# Reading a minibinder interface on a DUF934 protein

The surface we are looking at is built from helices and the loops beside them. It offers several aromatic rings, set among glutamines and charged side chains. It belongs to our target, a DUF934 domain-containing protein from Gammaproteobacteria, and an 85-residue minibinder covers it with two helices, mostly the first.

The target sequence: MPKLIKDGILTQNEWQWLVTDEAAPSAEALETGKWIVPFSVYLTLKSEGLGNAKNLGVWLASADNVQDLAPHLKDLNIVGLNFEKFADGRSFSQARIIREQLDFGGEIRVNGDFYQDQMFYLARSGVNAFLIEDDANSESMIESLSDFSDSYQAACDEPQPLFRRRV

The starting binder: SEEELYKRDGQIHYVLMYKRYKIRKEKGEDISEIVEYLREQALKVAEQIGAKNYDKIKELIKNKKYKEAFDILVKELIEYLKENQ

A model of the two together, with the target as the first chain:
Amino acid sequence: MPKLIKDGILTQNEWQWLVTDEAAPSAEALETGKWIVPFSVYLTLKSEGLGNAKNLGVWLASADNVQDLAPHLKDLNIVGLNFEKFADGRSFSQARIIREQLDFGGEIRVNGDFYQDQMFYLARSGVNAFLIEDDANSESMIESLSDFSDSYQAACDEPQPLFRRRV
Amino acid sequence: SEEELYKRDGQIHYVLMYKRYKIRKEKGEDISEIVEYLREQALKVAEQIGAKNYDKIKELIKNKKYKEAFDILVKELIEYLKENQ
Repeated sequence: MPKLIKDGILTQNEWQWLVTDEAAPSAEALETGKWIVPFSVYLTLKSEGLGNAKNLGVWLASADNVQDLAPHLKDLNIVGLNFEKFADGRSFSQARIIREQLDFGGEIRVNGDFYQDQMFYLARSGVNAFLIEDDANSESMIESLSDFSDSYQAACDEPQPLFRRRV
Repeated sequence: SEEELYKRDGQIHYVLMYKRYKIRKEKGEDISEIVEYLREQALKVAEQIGAKNYDKIKELIKNKKYKEAFDILVKELIEYLKENQ
């Protein structure tokens, strides 16, 4: 299981991320585990009457239309974003729309190919949970998030864009 | 609008990848994947911001003078982002 940084704290990861092309979790797997699944899998499971907010979450690929998630947000405690480093930054926009436009108060979790210096902008976009590799320096990443969170207020008072700050 | 949000966040993403490119290049680390991303997205970003040096950036990329192309584009991109906060 990858490590989790949630709300600036190294936390136990209890959720399994279903990767593309893996078989959907069975009813028994949902009873014994917590799963974050692609949007199409989520819709299939819900149509079968399976899962609830406590054991089933949904994740979006960068190409997914975030507005399609809107009617489902009341039934979710967790939304995942798959950050694709060679996409056009859609995960930032998805997070901002989910958090601010769609008013989601639950966990927004990012997985995939993000760099430590992108964690600051992800956090400002509304992400509060980061899946990181087992060999990642979690203390360095947590320290960066704390600095990034505090620097949002400083950036509002400063004329320089955030990308000019040292990591 | 969502379309403008996606454009702006994509532009910020480009700057963050450029920053990573500069850091890795200074440390002598592998930059091949980041250069590929910056090269492939350069003209889209340049068009979005109405870059003054669009034709020069295009020529530099065609001639594989990537560092010069990225430096010119990102300078204009930073100015654009400041003006359109």

All structures here are computed, and every effect on binding is an estimate that no experiment has checked. Each candidate is made by editing the best binder so far, which we will call the working design.

## The opening turn of helix 1

We begin with glutamate 2 to aspartate, together with lysine 82 to aspartate in helix 4. The glutamate hydrogen-bonds to target Gln67 and rests against Ile97, while the lysine has no lasting partner on the target.

This candidate is predicted to outperform the starting binder, and both edits enter the working design. Binder Asp2 now hydrogen-bonds to target Gln101 as well as Gln67, so the shorter acid may sit better between the two amides. Binder Asp82 grazes target Phe163, which also gains a contact with binder Leu81. Either edit could be responsible.

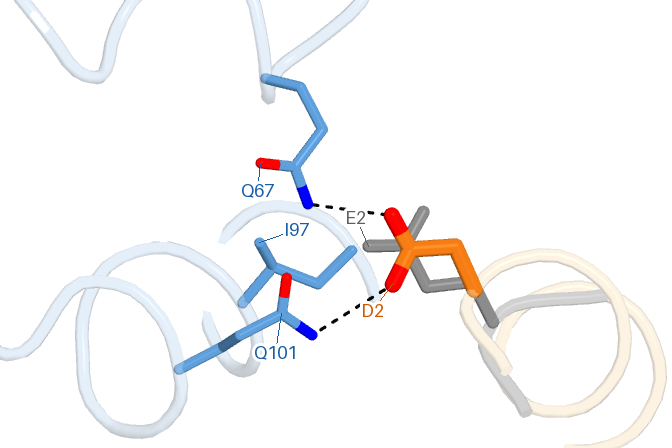
Glutamate 2 to aspartate, with the old side chain gray, the new one orange, and target Gln67, Ile97 and Gln101 blue. These views use one predicted model apiece and draw its polar contacts as dashes; the text goes by what most predictions agree on, which may be fewer bonds.

## Helix 1 across the central patch

Next comes leucine 16 to methionine. The leucine lies against target Phe92 and Gln118.

The modeled interface binds better, and we carry the edit forward. Methionine keeps both neighbors and also reaches target Tyr121, probably because its longer, flexible chain can follow the aromatic surface. Farther along, binder Arg24 gains a hydrogen bond to target Tyr115.

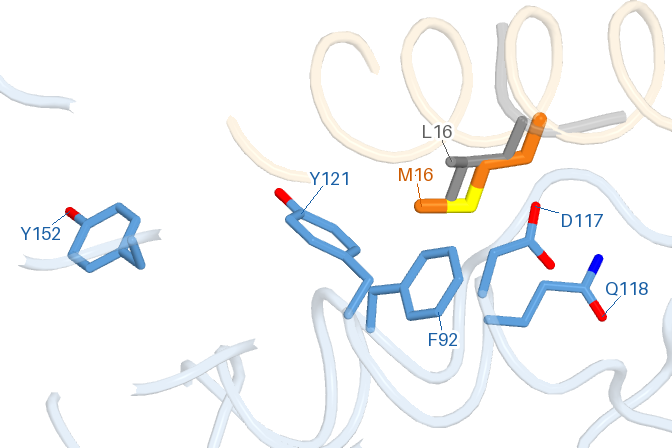
Leucine 16 to methionine, beside target Phe92, Gln118 and Tyr121.

One turn back, we take histidine 13 to tyrosine. The histidine touches target Asp88, Gly89 and Phe92, and hydrogen-bonds to Gln118 and the backbone of Ala87.

Predicted affinity rises sharply, so this becomes the working design. Tyrosine adds contacts with target Phe83 and Phe86, and trades the old hydrogen bonds for one to the Phe86 backbone. Binder Tyr37 also picks up a hydrogen bond to target Asp88. The larger ring seems to fill this loop more completely while still offering a polar tip.

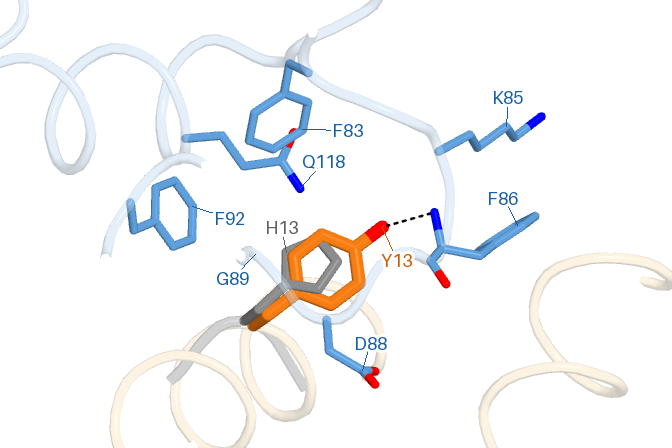
Histidine 13 to tyrosine, among target Phe83, Phe86, Asp88 and Phe92.

Now we pair tyrosine 6 to arginine with isoleucine 12 to valine. The tyrosine leans on target Arg90, Ser93 and Ile97, and the isoleucine on Tyr121.

Together the edits greatly hinder predicted binding, and neither is kept. The arginine loses the ring's packing and brings a positive charge close to target Arg90, where repulsion is likely. The valine still meets target Tyr121 and adds Phe163, though we cannot separate its effect.

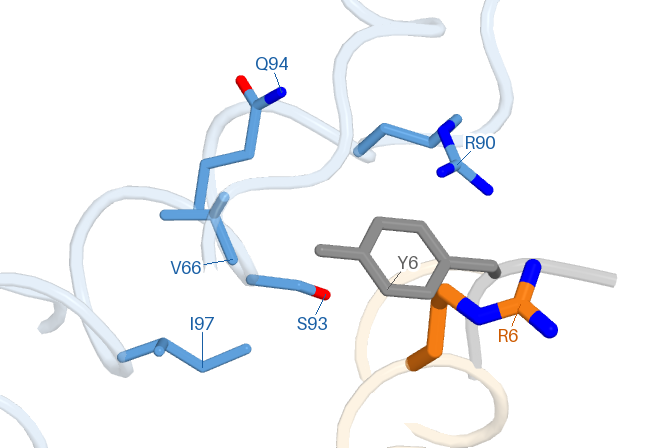
Tyrosine 6 to arginine, near target Arg90, Ser93 and Ile97.

What about tyrosine 6 to glutamine, alone? This replaces the ring lying against target Arg90, Ser93 and Ile97 with a neutral amide.

In the model, the candidate falls far short of the working design. Glutamine only brushes target Ser93, and binder Asp2 loses its hydrogen bond to target Gln67 and its contact with Ile97. Losing the tyrosine's packing appears costly even without a clash of charges.

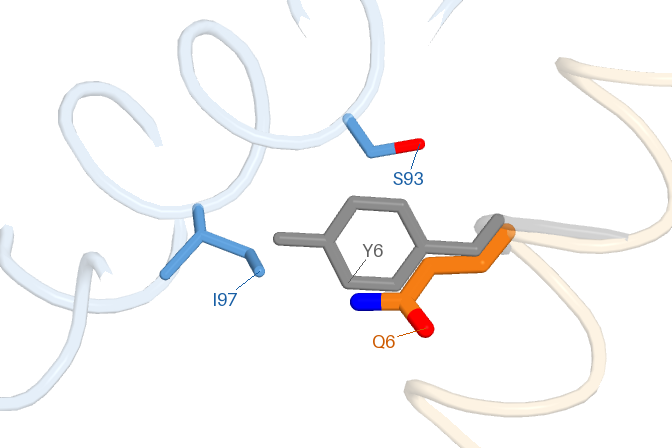
Tyrosine 6 to glutamine by target Ser93 and Ile97, with the old binder overlaid on the new pose.

Consider tyrosine 13 to glutamine. This ring sits among target Phe83, Phe86, Asp88, Gly89 and Phe92.

The interface is expected to bind far worse, and tyrosine stays. The model cannot place this binder reliably, so we have no new contacts to read. Glutamine can hydrogen-bond, but presumably cannot replace a broad ring among the phenylalanines.

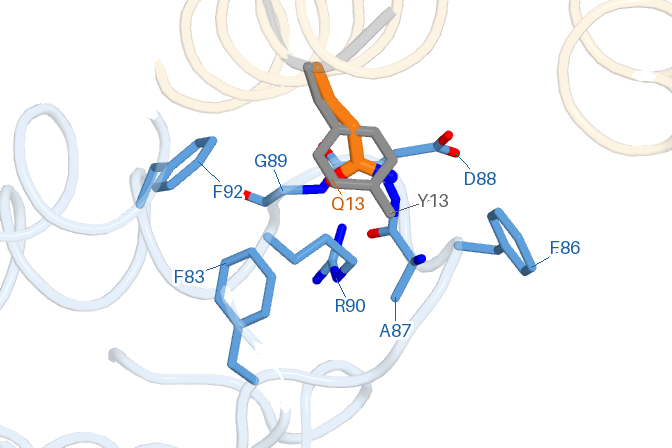
Tyrosine 13 to glutamine, overlaid on the earlier pose by target Phe83, Phe86 and Phe92.

We move to methionine 16 to glutamine. In the working design, the methionine touches target Phe92, Asp117, Gln118 and Tyr121.

Computed affinity falls steeply, and we drop the edit. No dependable bound arrangement emerges. Since the two side chains have similar reach, the likely trouble is placing a polar amide against aromatic rings.

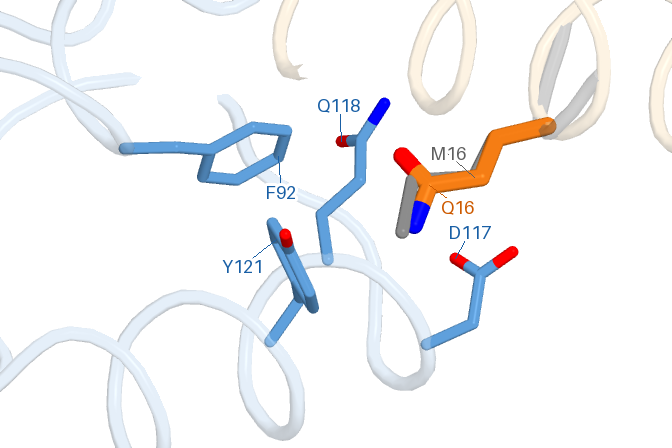
Methionine 16 to glutamine, overlaid on the earlier pose by target Phe92, Asp117, Gln118 and Tyr121.

Now take tyrosine 13 to alanine, at the residue that nestles into the target loop and hydrogen-bonds to its Phe86 backbone.

The edit is predicted to hinder binding severely, and we set it aside. The binder's placement is uncertain, but a methyl group would probably leave much of the ring's space empty, and it offers no hydrogen bond.

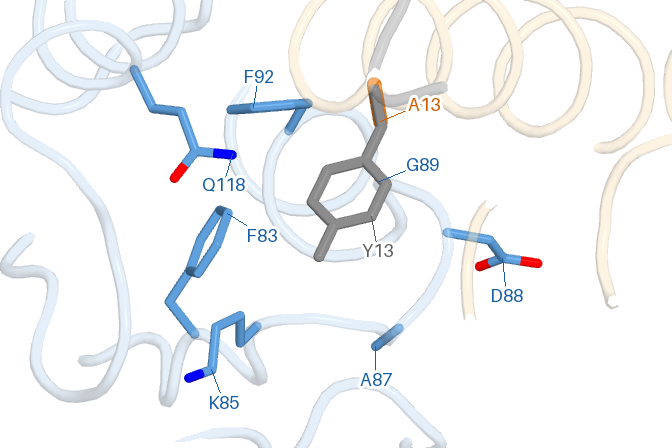
Tyrosine 13 to alanine, near target Phe83, Asp88, Gly89 and Phe92.

## Around target Ser93 and the flanking contacts

Our next candidate carries leucine 5 to tyrosine. The leucine fits against Ser93, Arg96 and Ile97 on a target helix.

It is predicted to underperform the working design, so leucine stays. The tyrosine still touches target Arg96 and Ile97, and its backbone hydrogen-bonds to Ser93. Binder Asp9 even gains a salt bridge to target Arg96. These contacts do not explain the loss, although the ring may be an awkward shape here.

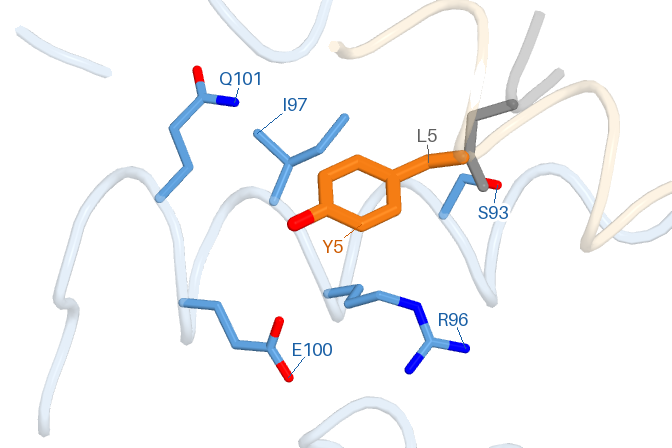
Leucine 5 to tyrosine, beside target Ser93, Arg96 and Ile97.

Here we combine aspartate 9 to valine with isoleucine 34 to methionine in helix 2. The aspartate touches target Phe92 and hydrogen-bonds to Tyr121 and to both the side chain and backbone of Ser93. The isoleucine rests on target Phe86.

The modeled interface binds far worse, and both edits are discarded. There is no trustworthy complex to inspect. Valine cannot make the aspartate's hydrogen bonds, which is a plausible cause, but the methionine may contribute.

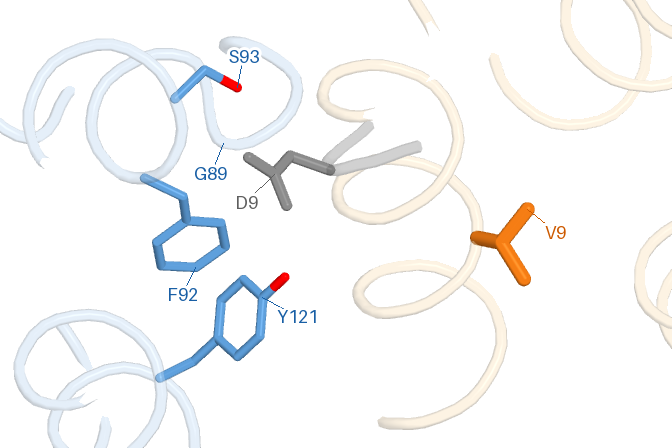
Aspartate 9 to valine, overlaid on the earlier pose by target Phe92, Ser93 and Tyr121.

Next are tyrosine 6 to phenylalanine and arginine 24 to tryptophan. The tyrosine contacts target Arg90, Ser93 and Ile97, and the arginine hydrogen-bonds to Tyr115.

Predicted affinity falls far below that of the working design, and the model finds no convincing placement. The missing hydroxyl, the bulky tryptophan or both could be responsible, so we cannot assume that any aromatic ring will serve at binder position 6.

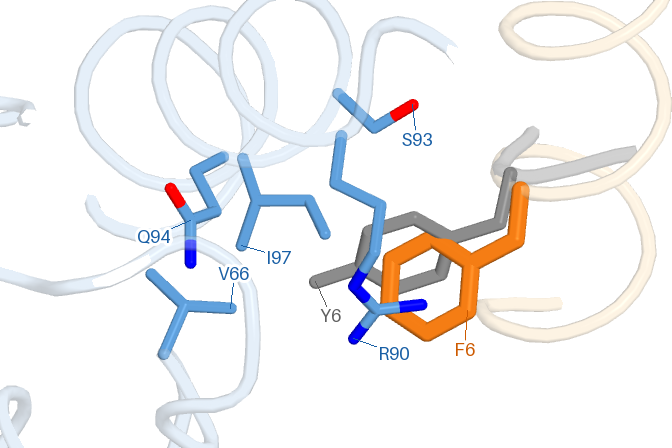
Tyrosine 6 to phenylalanine, overlaid on the earlier pose by target Arg90, Ser93 and Ile97.

Then we have isoleucine 12 to methionine with glutamate 33 to valine. The isoleucine touches target Tyr121. The glutamate, in helix 2, forms a salt bridge with target Lys85 and lies against Phe86.

The pair strongly hinders computed binding and is not kept. How this candidate would dock is unclear. Valine cannot form the salt bridge, and methionine may fit the ring less snugly, but the two effects are entangled.

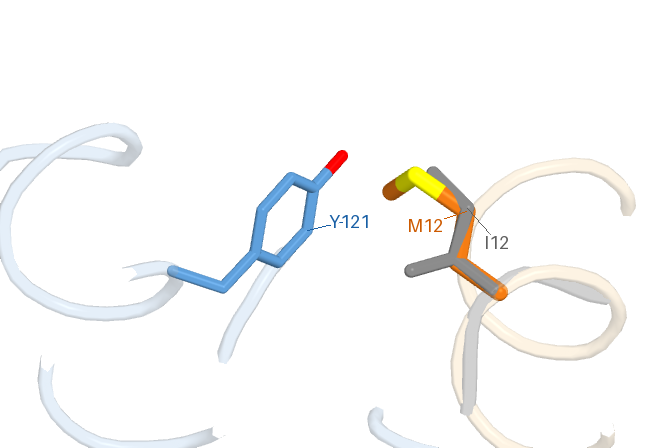
Isoleucine 12 to methionine, overlaid on the earlier pose by target Tyr121.

Now consider leucine 5 to valine, at the side chain facing target Ser93, Arg96 and Ile97.

This candidate is expected to trail the working design by a wide margin. Valine scarcely reaches target Arg96. Binder Asp2 also loses its hydrogen bond to target Gln101, and binder Met16 its contact with target Gln118. With both smaller and larger replacements faring worse, leucine's reach and shape seem to matter.

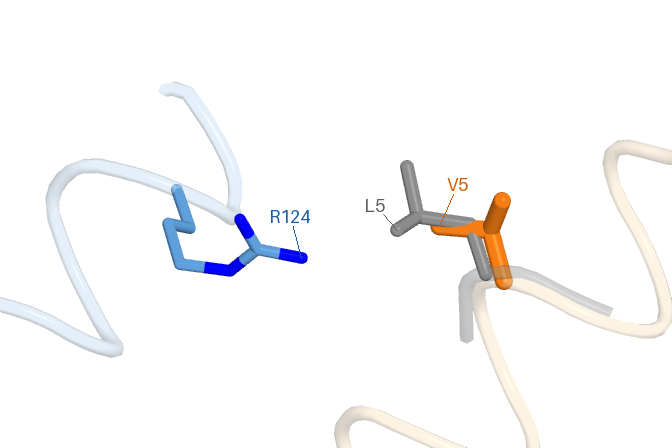
Leucine 5 to valine with target Arg124, the old binder overlaid on the new pose.

## The loop around target Phe86

We turn to tyrosine 13 to phenylalanine, with glutamine 41 to asparagine in helix 2. The tyrosine sits in the loop, hydrogen-bonded to the backbone of target Phe86, while the glutamine only skims Asp88.

The interface is predicted to bind far worse, so we keep neither edit. No reliable pose is available. Phenylalanine lacks the hydroxyl, which suggests that the hydrogen bond matters alongside the ring, although the asparagine prevents a clean conclusion.

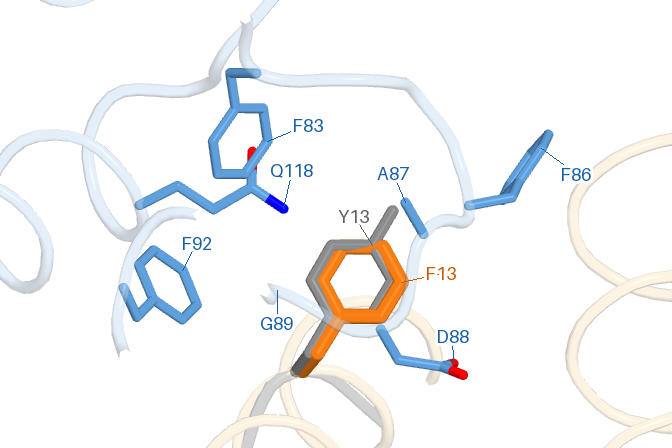
Tyrosine 13 to phenylalanine, overlaid on the earlier pose by target Phe83, Phe86 and Phe92.

Also in helix 2, we try tyrosine 37 to leucine. This tyrosine rests on target Phe86 and hydrogen-bonds to Asp88.

Modeled affinity drops sharply, and the working design stands. Leucine still touches target Phe86 but cannot make the hydrogen bond. Binder Tyr13 loses its bond to that phenylalanine's backbone, and binder Met17 loses contact with the same residue. Binder Tyr37 may therefore hold the loop in place for its neighbors.

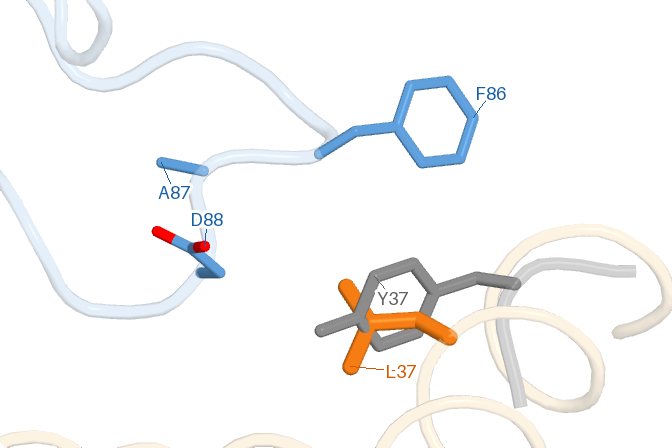
Tyrosine 37 to leucine, beside target Phe86, Ala87 and Asp88.

## The two ends of helix 1

Arginine 24 to glutamate reverses the charge of a side chain that hydrogen-bonds to target Tyr115.

The edit is roughly neutral for predicted binding, and the working design keeps arginine. The glutamate finds no stable target contact, and binder Glu33 loses its salt bridge to target Lys85. Both lost interactions may be worth little, as is common where water competes for polar groups.

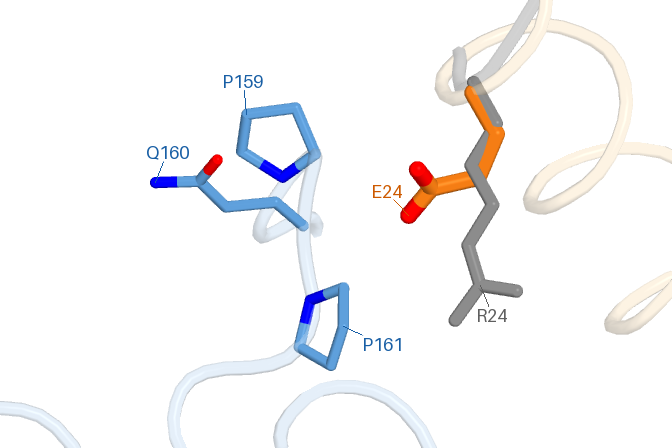
Arginine 24 to glutamate with target Pro159, Gln160 and Pro161, the old binder overlaid on the new pose.

Now we pair aspartate 2 to serine with arginine 20 to lysine. The aspartate hydrogen-bonds to target Gln67 and Gln101 and touches Ile97. The arginine lies on target Tyr115 and forms a salt bridge with Asp117.

The candidate is predicted to perform far below the working design. Serine makes only glancing contacts, while lysine stays against target Tyr115 but loses the salt bridge despite its positive charge. Both replacements may lack the necessary reach or geometry, and we cannot say which costs more.

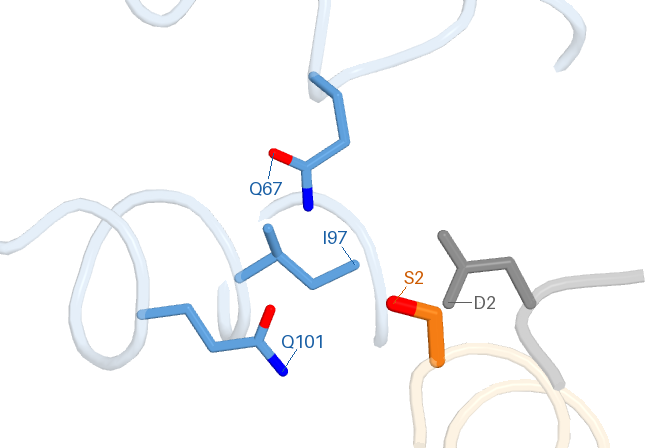
Aspartate 2 to serine, near target Gln67, Ile97 and Gln101.

## The interface as a whole

The best design overall carries four edits: glutamate 2 to aspartate, histidine 13 to tyrosine, leucine 16 to methionine and lysine 82 to aspartate. Its interface is confidently modeled, and it is predicted to bind far better than the starting binder.

Its sequence: SDEELYKRDGQIYYVMMYKRYKIRKEKGEDISEIVEYLREQALKVAEQIGAKNYDKIKELIKNKKYKEAFDILVKELIEYLDENQ

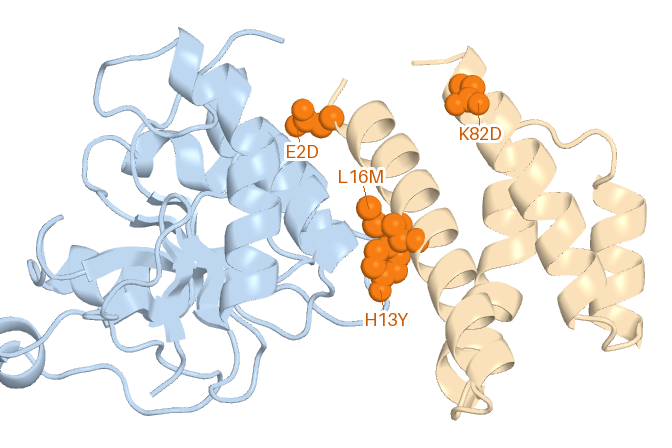
The final complex, with the target pale blue, the binder pale orange, and side chains that differ from the start as orange spheres.

So what does this target want? At the center, the predictions favor tyrosine at binder position 13, to fill the phenylalanine-rich loop and bond to its backbone. They favor a second tyrosine at 37, bonding to target Asp88, and a flexible, nonpolar methionine at 16, against target Phe92 and Tyr121. Near target Ser93, they favor leucine at binder position 5 and tyrosine at 6.

Paired edits give more tentative support to the binder's Asp2 and Asp9 for hydrogen bonding, and to its Arg20 for pairing with target Asp117. Binder position 24 tolerates glutamate. A salt bridge from binder Asp9 to target Arg96 appears in several poorer candidates, so it is no sign of improvement by itself.

The predictions argue against removing those tyrosine rings, putting a polar amide at binder position 16, or making position 5 shorter or much bulkier. A positive charge beside target Arg90 is probably best avoided too.